# Side-chain swaps in a minibinder against a bacterial PABS domain-containing protein

The surface covered by the binder ran from the strands near the N-terminus of the target, a bacterial PABS domain-containing protein, across a helix to loops bearing aromatic and charged side chains. The binder, 66 residues long, laid two helices over this surface and ended in an acidic tail.

Target sequence: MDILIGTKVLEEVVSSINGKVRVIKSLGLGTYIQVEGLTQSGGVVYEVWKSTLKKLKNSKILKLKNGLVLGLGGGSAAKLVRKYWPQAKITGVDIDPVMVEMGKKYMGLEEQGIEIVIMDAEKFLSNNEVRGTKYDLILVDLYVGYEVPEKFLSENYIQLVRTVLASGGIAIFNRLYYGEKRPEAMRFAAKLEAVFPKVKYFHPEANVMFLCYN

Starting binder sequence: DAELRQNNYVALRQLEAQIGEVATASGQGDPEAIARLEEILRNIAILRQQIAEIDKANGLPSSDDD

The two are predicted to dock like this:
């Protein structure tokens, strides 16, 4: 007898990088991926990116040929880029193949025509061929649990992101923005403003998204 | 309104986590897990309605895929 509660755990697996990964399908939330009990793809995370990218699409400022997603996860942001810019070339980078595999199996990631690279984001950006490639849109979402690894908070890393951003391009950094996360996000904002000539702030769904213009 | 909307989204993320805690047992038919899951889903619906009302009052469009 099927349980008609509207919630099912589709898979549970341990990643050596992220720990316990669980895929849940729930009425009202859709399919989402949890890492150690925190949603990393789908659910509210999908809504954060949807709000941000829809705002950008509706502005009609961006002509997207090449998109880059740093922290691909289960593919929520990359799928939205495909939805709003159907013809774009999209590269997605994630260090954890388990997250990407769950996105392929359960989140429709396989069907999006995304060039997937399993690699550390800093190492990816440091590659000479990548540095010669310019991206019109870069999405940055490099959380591990509730924290962003320290190396991705540095001005050096932020400068690497800027070096691959095309003229007129936009890099969007995702930060949690509630309680004690607010001052953390604002300290990061100061580093972004030191590197980028223009930074706009957007506050969707208990996050702050820093839209950094080149 | 912005603070209330933010608090509702923080609560939604907490409810997403709580679903994970009871989802396996609910799928196996555990009556206590089913009851808790139903409560969680009701709370999600309430929070989403509150967010929708806040967005409407501020002239924001509903969160629509298409």
């Amino acid at each position: 007898m099927d349980i008609l509660i509207g919630t099912k755990v589709l898979e549970e697996v341990v990643s050596s990088i992220n720990g316990k990964v669980r895929v849940i399908k729930s009425l009202g939330l859709g399919t989402y991926i949890q890492v150690e009990g925190l949603t990393q793809s789908g659910g509210v995370v999908y809504e954060v990116w949807k709000s941000t990218l829809k705002k950008l699409k509706n502005s009609k400022i961006l002509k997207l040929k090449n998109g880059l997603v740093l922290g691909l996860g289960g593919g929520s942001a990359a799928k939205l880029v495909r939805k709003y810019w159907p013809q774009a070339k999209i590269t997605g980078v994630d260090i954890d193949p388990v997250m990407v595999e769950m996105g392929k199996k359960y989140m429709g990631l396989e069907e999006q025509g995304i060039e997937i690279v399993i690699m550390d984001a800093e190492k990816f950006l440091s590659n000479n061929e990548v540095r010669g490639t310019k991206y019109d849109l870069i999405l940055v979402d490099l959380y591990v649990g509730y924290e962003v690894p320290e190396k991705f908070l540095s001005e050096n890393y932020i400068q690497l992101v800027r070096t691959v951003l095309a003229s007129g391009g936009i890099a969007i950094f995702n930060r949690l923005y509630y309680g004690e996360k607010r001052p953390e996000a604002m300290r990061f904002a100061a580093k972004l403003e030191a590197v980028f000539p223009k930074v706009k702030y957007f506050h969707p769904e208990a996050n702050v998204m820093f839209l950094c213009y080149n | 309104d912005a603070e209330l909307r933010q608090n509702n989204y923080v609560a939604l993320r907490q409810l997403e986590a709580q679903i994970g805690e009871v989802a396996t047992a609910s799928g196996q038919g555990d009556p206590e897990a089913i009851a808790r899951l139903e409560e969680i889903l009701r709370n999600i619906a309430i929070l989403r309605q509150q967010i929708a009302e806040i967005d409407k009052a501020n002239g924001l469009p509903s969160s629509d895929d298409d």

At the outset, the binder's first helix stretched from target R182 and E205, past V44 and Y32, to R22. Its second helix lay against target I5, T7 and L29 and formed a salt bridge with target E47.

A script chose the swaps, and each variant was made from, and compared with, the best design up to that point, here called the parent. All structures and changes in binding described below were computed, and none was measured.

## 1. I44V

Binder I44, in the second helix, rested against target L29. Following I44V, predicted binding was enhanced, and the swap was kept. The valine retained the contact with L29 and also met target G28, suggesting that a side chain shorter by one carbon let the helix settle closer to this loop.

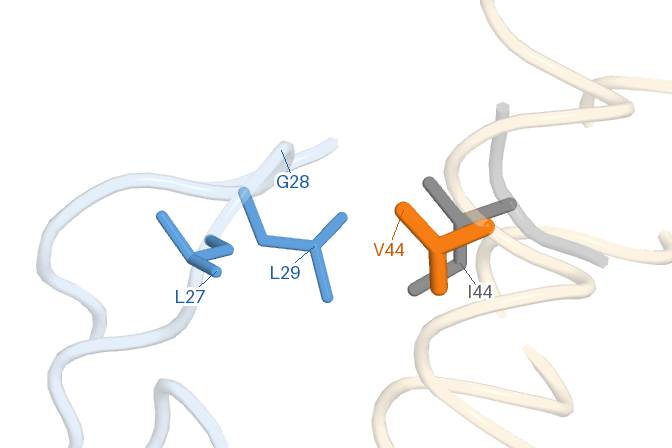
I44V beside target L27, G28 and L29, with the old side chain gray, the new one orange and target residues blue. Each close-up shows one of several predicted models, with close polar atoms joined by dashes; the discussion ignores those that don't recur across predictions.

## 2. E38M and D64Y

Binder E38, in the second helix, had no steady partner, and D64, in the tail, only grazed target K50. With both replaced, predicted affinity was greatly lowered relative to the parent, which was retained. The variant could not be placed reliably on the target, and the sparse original contacts did not explain so large a loss.

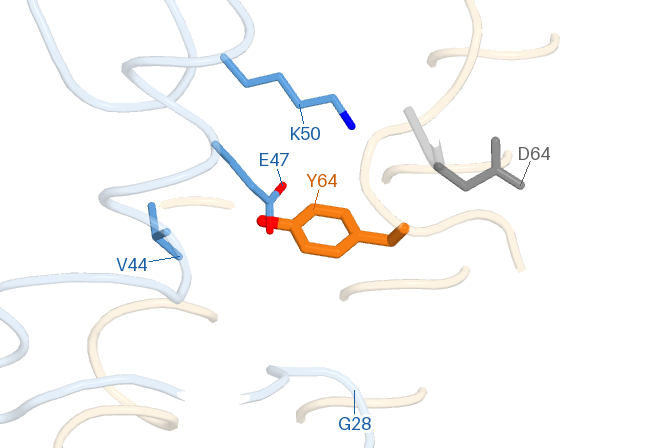
D64Y laid onto the parent's pose, with target G28, V44, E47 and K50.

## 3. E16D

Binder E16, in the first helix, lay among target L29, Y32, T39 and V44. Its side chain hydrogen-bonded to T39 and the backbone of target V44, and its own backbone to target Q34. The E16D variant was predicted to bind far less strongly than the parent and was discarded. No dependable pose emerged. Aspartate preserved the charge but was one methylene shorter, so it probably could not reach the same partners.

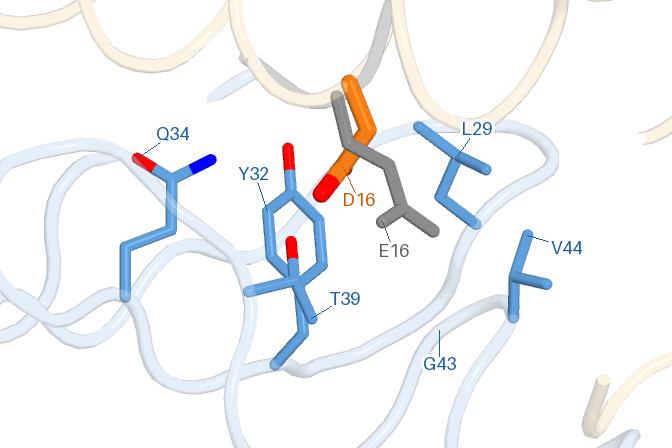
E16D laid onto the parent's pose, among target L29, Y32, Q34, T39, G43 and V44.

## 4. L41Q

Binder L41, in the second helix, sat against target G6. Carrying L41Q, the binder was impaired in modelled binding, so leucine stayed. The glutamine hydrogen-bonded to target T7 and S26, and binder E16 gained a backbone bond to target Y32, while binder T24 lost its bond to target R22. The new bonds may not have repaid the cost of stripping water from an amide where a nonpolar group had been.

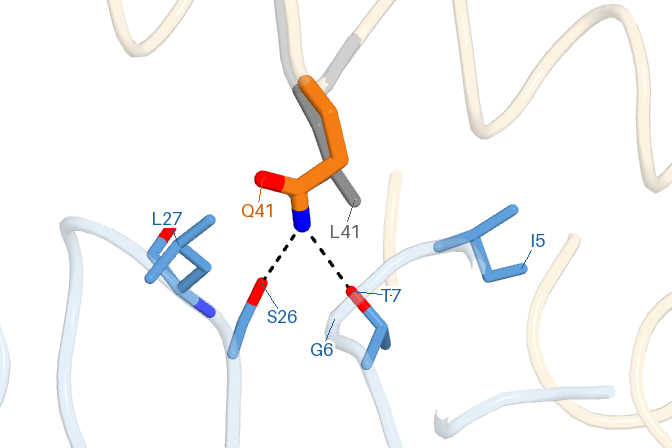
L41Q with target I5, G6, T7, S26 and L27.

## 5. Q6H

Binder Q6, early in the first helix, touched target A206 and hydrogen-bonded to target R182 and the Y177 backbone. For Q6H, computed affinity was higher than the parent's, and the swap was carried forward. Histidine kept the R182 and A206 contacts and exchanged the Y177 bond for packing against target Y178. Elsewhere, binder R13 gained a bond to the target E205 backbone, and binder T24 lost its bond to target R22. A flat ring able to hydrogen-bond plausibly suited this partly aromatic, partly polar patch.

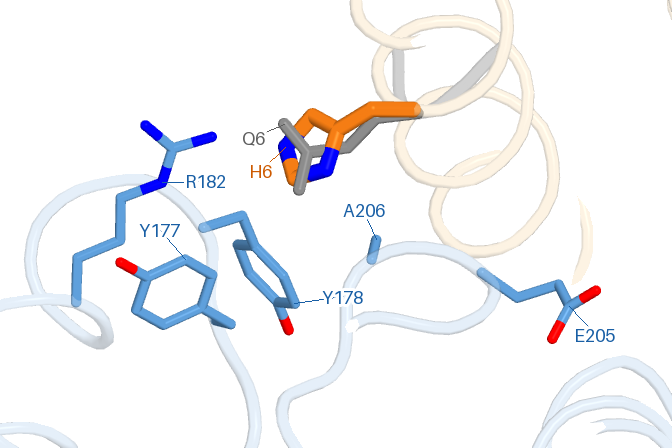
Q6H with target Y177, Y178, R182, E205 and A206.

## 6. R13Y and A23V

In the first helix, binder R13 lay on target V44 and hydrogen-bonded to N207 and the E205 backbone, while binder A23 scarcely reached target V9 and R22. The predicted affinity of the double variant came out ahead, making it the new parent.

Y13 kept the N207 bond and nestled among target V44, V45, L176, Y178 and A206, while V23 covered target T7, K8 and V9. Binder H6 and E16 gained hydrogen bonds involving backbone atoms, although binder L12 lost its packing. Both swaps probably buried more nonpolar surface, but their contributions could not be separated.

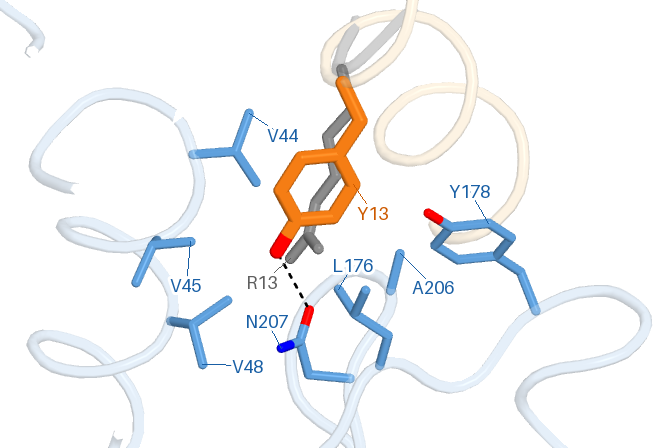
R13Y among target V44, V45, V48, L176, Y178, A206 and N207.

## 7. E16L and R48H

Binder E16 held its network around target T39, and R48, in the second helix, made a salt bridge with target E47 and a hydrogen bond to the G28 backbone. Following E16L and R48H, predicted binding was sharply reduced, and neither was kept. The model offered no trustworthy arrangement of the complex. Leucine had no side-chain polar atoms, and histidine was shorter than arginine and likely uncharged, so either swap could have removed a polar anchor.

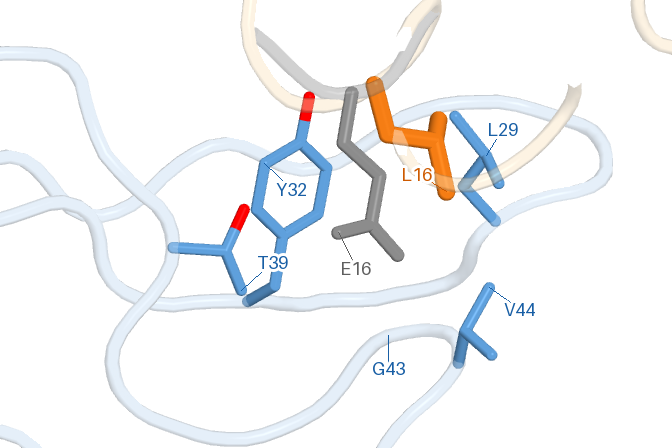
E16L laid onto the parent's pose, with target L29, Y32, T39, G43 and V44.

## 8. T24V and E38K

Binder T24, in the first helix, hydrogen-bonded to target R22 in this parent, and binder E38 leaned on target L4. With T24V and E38K, expected affinity was neither appreciably raised nor lowered, and the parent stood. V24 only brushed target V9 and R22, whereas K38 lay along target I3 and L4. Either the lost bond and the reversed charge mattered little, or their effects offset each other.

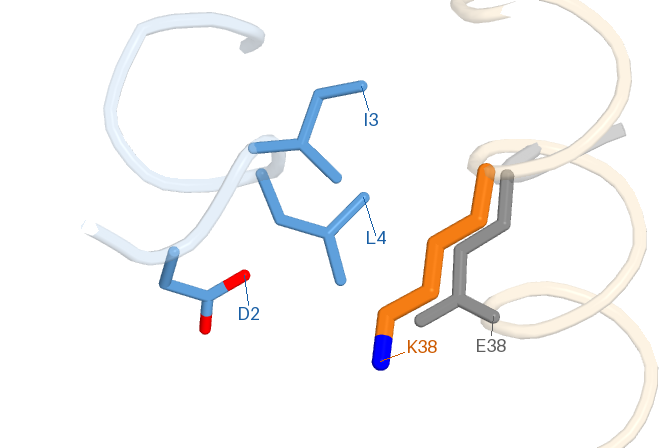
E38K beside target D2, I3 and L4.

## 9. Y13D and D66E

Binder Y13 occupied the largely nonpolar patch between target V44 and Y178, and the terminal D66 formed a salt bridge with target K50. The variant with Y13D and D66E was predicted to bind much more weakly than the parent and was dropped. Its position on the target was uncertain. Putting a short carboxylate in place of a well-packed ring seemed the likelier cause, though neither swap was tested alone.

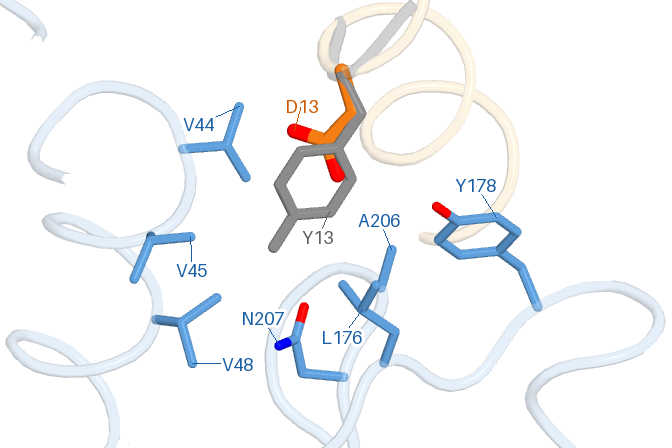
Y13D laid onto the parent's pose, with target V44, V45, L176, Y178, A206 and N207.

## 10. R5S

Binder R5, near the start of the first helix, formed a salt bridge with target E205. Carrying R5S, the binder was impaired in predicted binding, and arginine was retained. Serine hardly reached E205, and neighbouring H6 lost its contact with target A206 and its bonds to the Y177 and E205 backbones. Despite new packing by binder Y9 and V10, this end of the helix appeared to need the long cationic side chain to hold it in place.

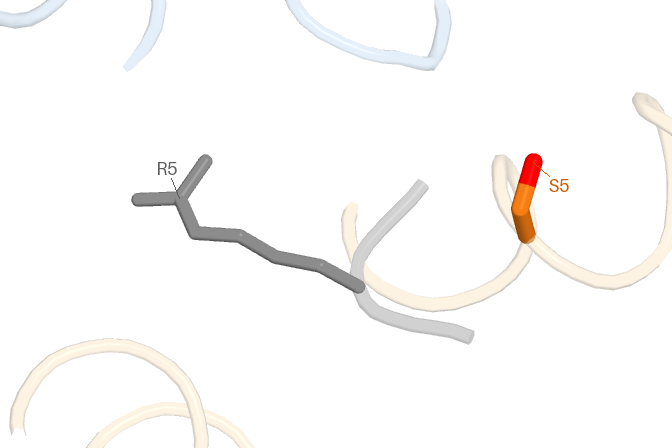
R5S, with the parent laid onto the variant's pose and no target residue near enough to draw.

## 11. Y13K and L41K

Binder Y13 sat in its patch, bonded to target N207, while binder L41 rested on target L4 and T7. With lysine at both positions, computed affinity was far lower than the parent's, and the variant was set aside. No convincing pose was found. Each swap put a charge where an uncharged side chain had packed, and either or both may have been costly to bury.

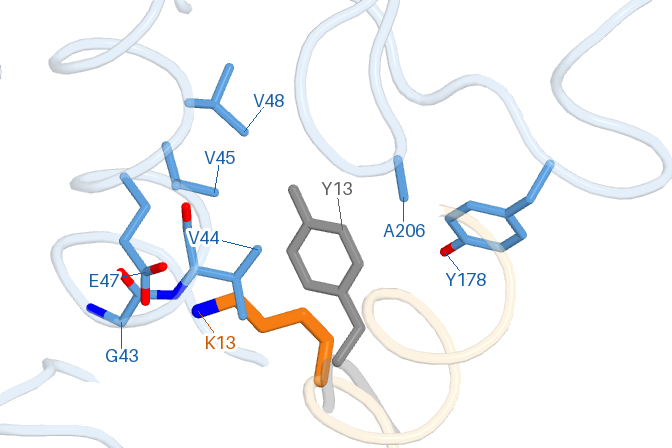
Y13K laid onto the parent's pose, with target V44, V45, E47, V48, Y178 and A206.

## 12. I19V and L47T

Binder I19, in the first helix, made only glancing contact with target T7, I24, S26, L29 and Y32, and binder L47, in the second, had no lasting contact. Set against the parent, the variant's predicted affinity came out ahead, and both swaps were adopted. The contacts at these two positions stayed the same and so did not explain the gain. Elsewhere, binder E3 formed a salt bridge with target R182, H6 met target Y178 and L12 regained target V44, perhaps through a small shift in the binder's seating.

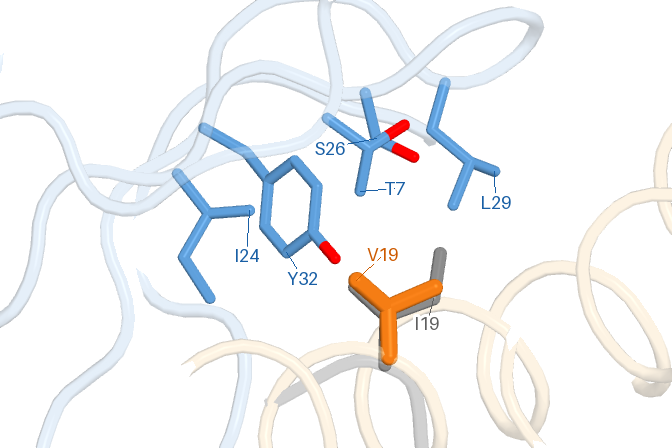
I19V with target T7, I24, S26, L29 and Y32.

## 13. V19S and L41V

Binder V19 lightly touched the surface around target I24 and Y32, and binder L41 now lay against target I3 and L4. Following V19S and L41V, modelled binding was greatly reduced, and the parent was retained. S19 hydrogen-bonded to target Y32, but binder E16 lost its backbone bond to that residue. V41 merely skimmed target I5, T7 and L27, and binder L37 and E38 came away from target L4. Lost nonpolar packing probably outweighed the new bond, with each swap's share unknown.

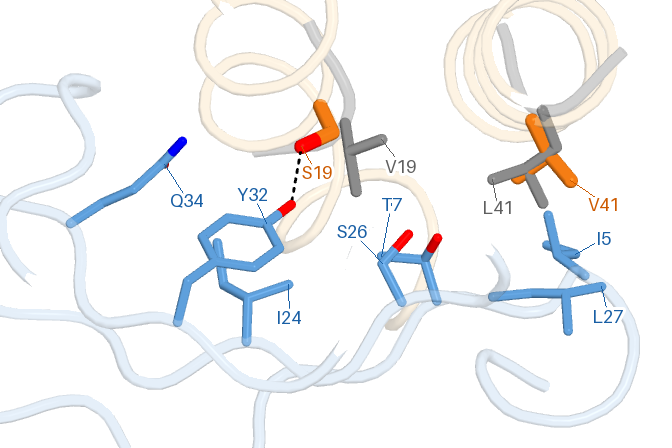
L41V and V19S with target I5, T7, I24, S26, L27, Y32 and Q34.

## 14. D64Y

Binder D64, in marginal contact with target K50, was this time replaced alone. Carrying D64Y, the binder was essentially unchanged in predicted binding, and the swap was not adopted. The tyrosine brushed target G28, L29, G30, E47 and K50 without packing firmly. This suggested that the loss in variant 2 came from E38M or from the combination, although the parents differed and position 38 had tolerated lysine in variant 8.

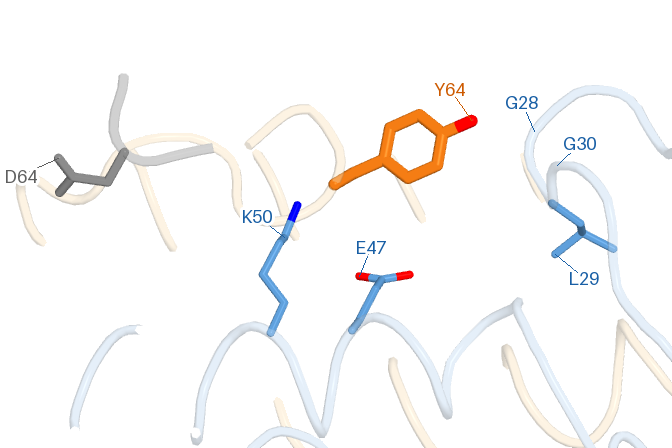
D64Y, with the parent laid onto the variant's pose, near target G28, L29, G30, E47 and K50.

## 15. E21L and L37A

Binder E21, in the first helix, only just reached target R22, while L37, in the second, covered target L4 and T7. The variant with E21L and L37A was expected to bind less strongly than the parent and was not kept. L21 found no steady partner, and A37 retained only L4. Binder V23 also shifted from target T7 and K8 towards R22. Thinner packing around T7 was a plausible cause, but an effect of E21L could not be excluded.

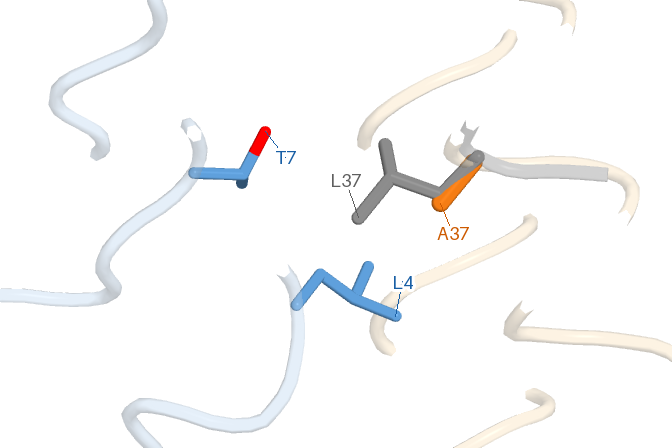
L37A beside target L4 and T7.

## 16. E16Q and V44L

Binder E16 still hydrogen-bonded to target T39 and the target V44 backbone, while the binder's own V44 lay against target G28 and L29. Carrying E16Q and V44L, the binder was severely impaired in predicted binding, and the parent stood. Both new residues kept the same partners, so the contacts did not account for the loss. A neutral amide may have accepted weaker hydrogen bonds than the carboxylate, or leucine may have crowded a site where valine had already outranked isoleucine.

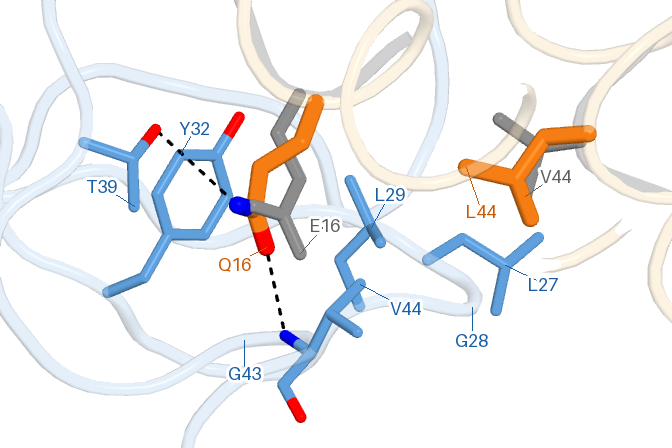
Binder swaps E16Q and V44L with target L27, G28, L29, Y32, T39, G43 and V44.

## The resulting design and the target's preferences

The best design overall was variant 12, which carried Q6H, R13Y, I19V, A23V, I44V and L47T. It was predicted to bind far better than the starting design, and its interface was modelled with confidence.

Final binder sequence: DAELRHNNYVALYQLEAQVGEVVTASGQGDPEAIARLEEILRNVAITRQQIAEIDKANGLPSSDDD

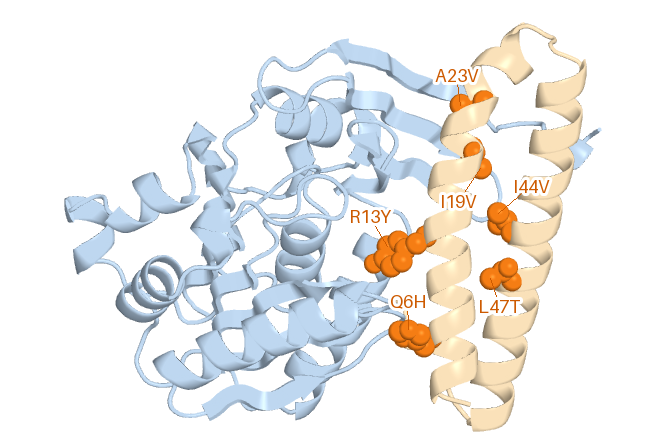
The final complex, with the target pale blue, the binder pale orange and side chains that differ from the start as orange spheres.

Along the binder's first helix, the predictions favored arginine at position 5 opposite target E205, histidine at 6 against target Y178 and R182, and glutamate at 16 reaching target T39 and the V44 backbone. On the evidence of paired swaps, they also favored tyrosine at 13, combining nonpolar packing with a bond to target N207, and valines at 19 and 23 facing the target's strands. Along the second helix, they favored a compact valine at 44 against target G28 and L29, and leucine at 41 and probably 37 over the target's N-terminal segment. Binder positions 24 and 64 appeared more permissive.

The changes to avoid, by these predictions, were shortening binder R5 or E16 and making L41 polar. Variants that neutralized position 16, replaced Y13 with a charged residue or trimmed L37 or L41 also fell behind, though each carried a second swap. New hydrogen bonds did not rescue variants that gave up nonpolar side chains, and the favored residues at 6, 13 and 16 all packed and hydrogen-bonded at once.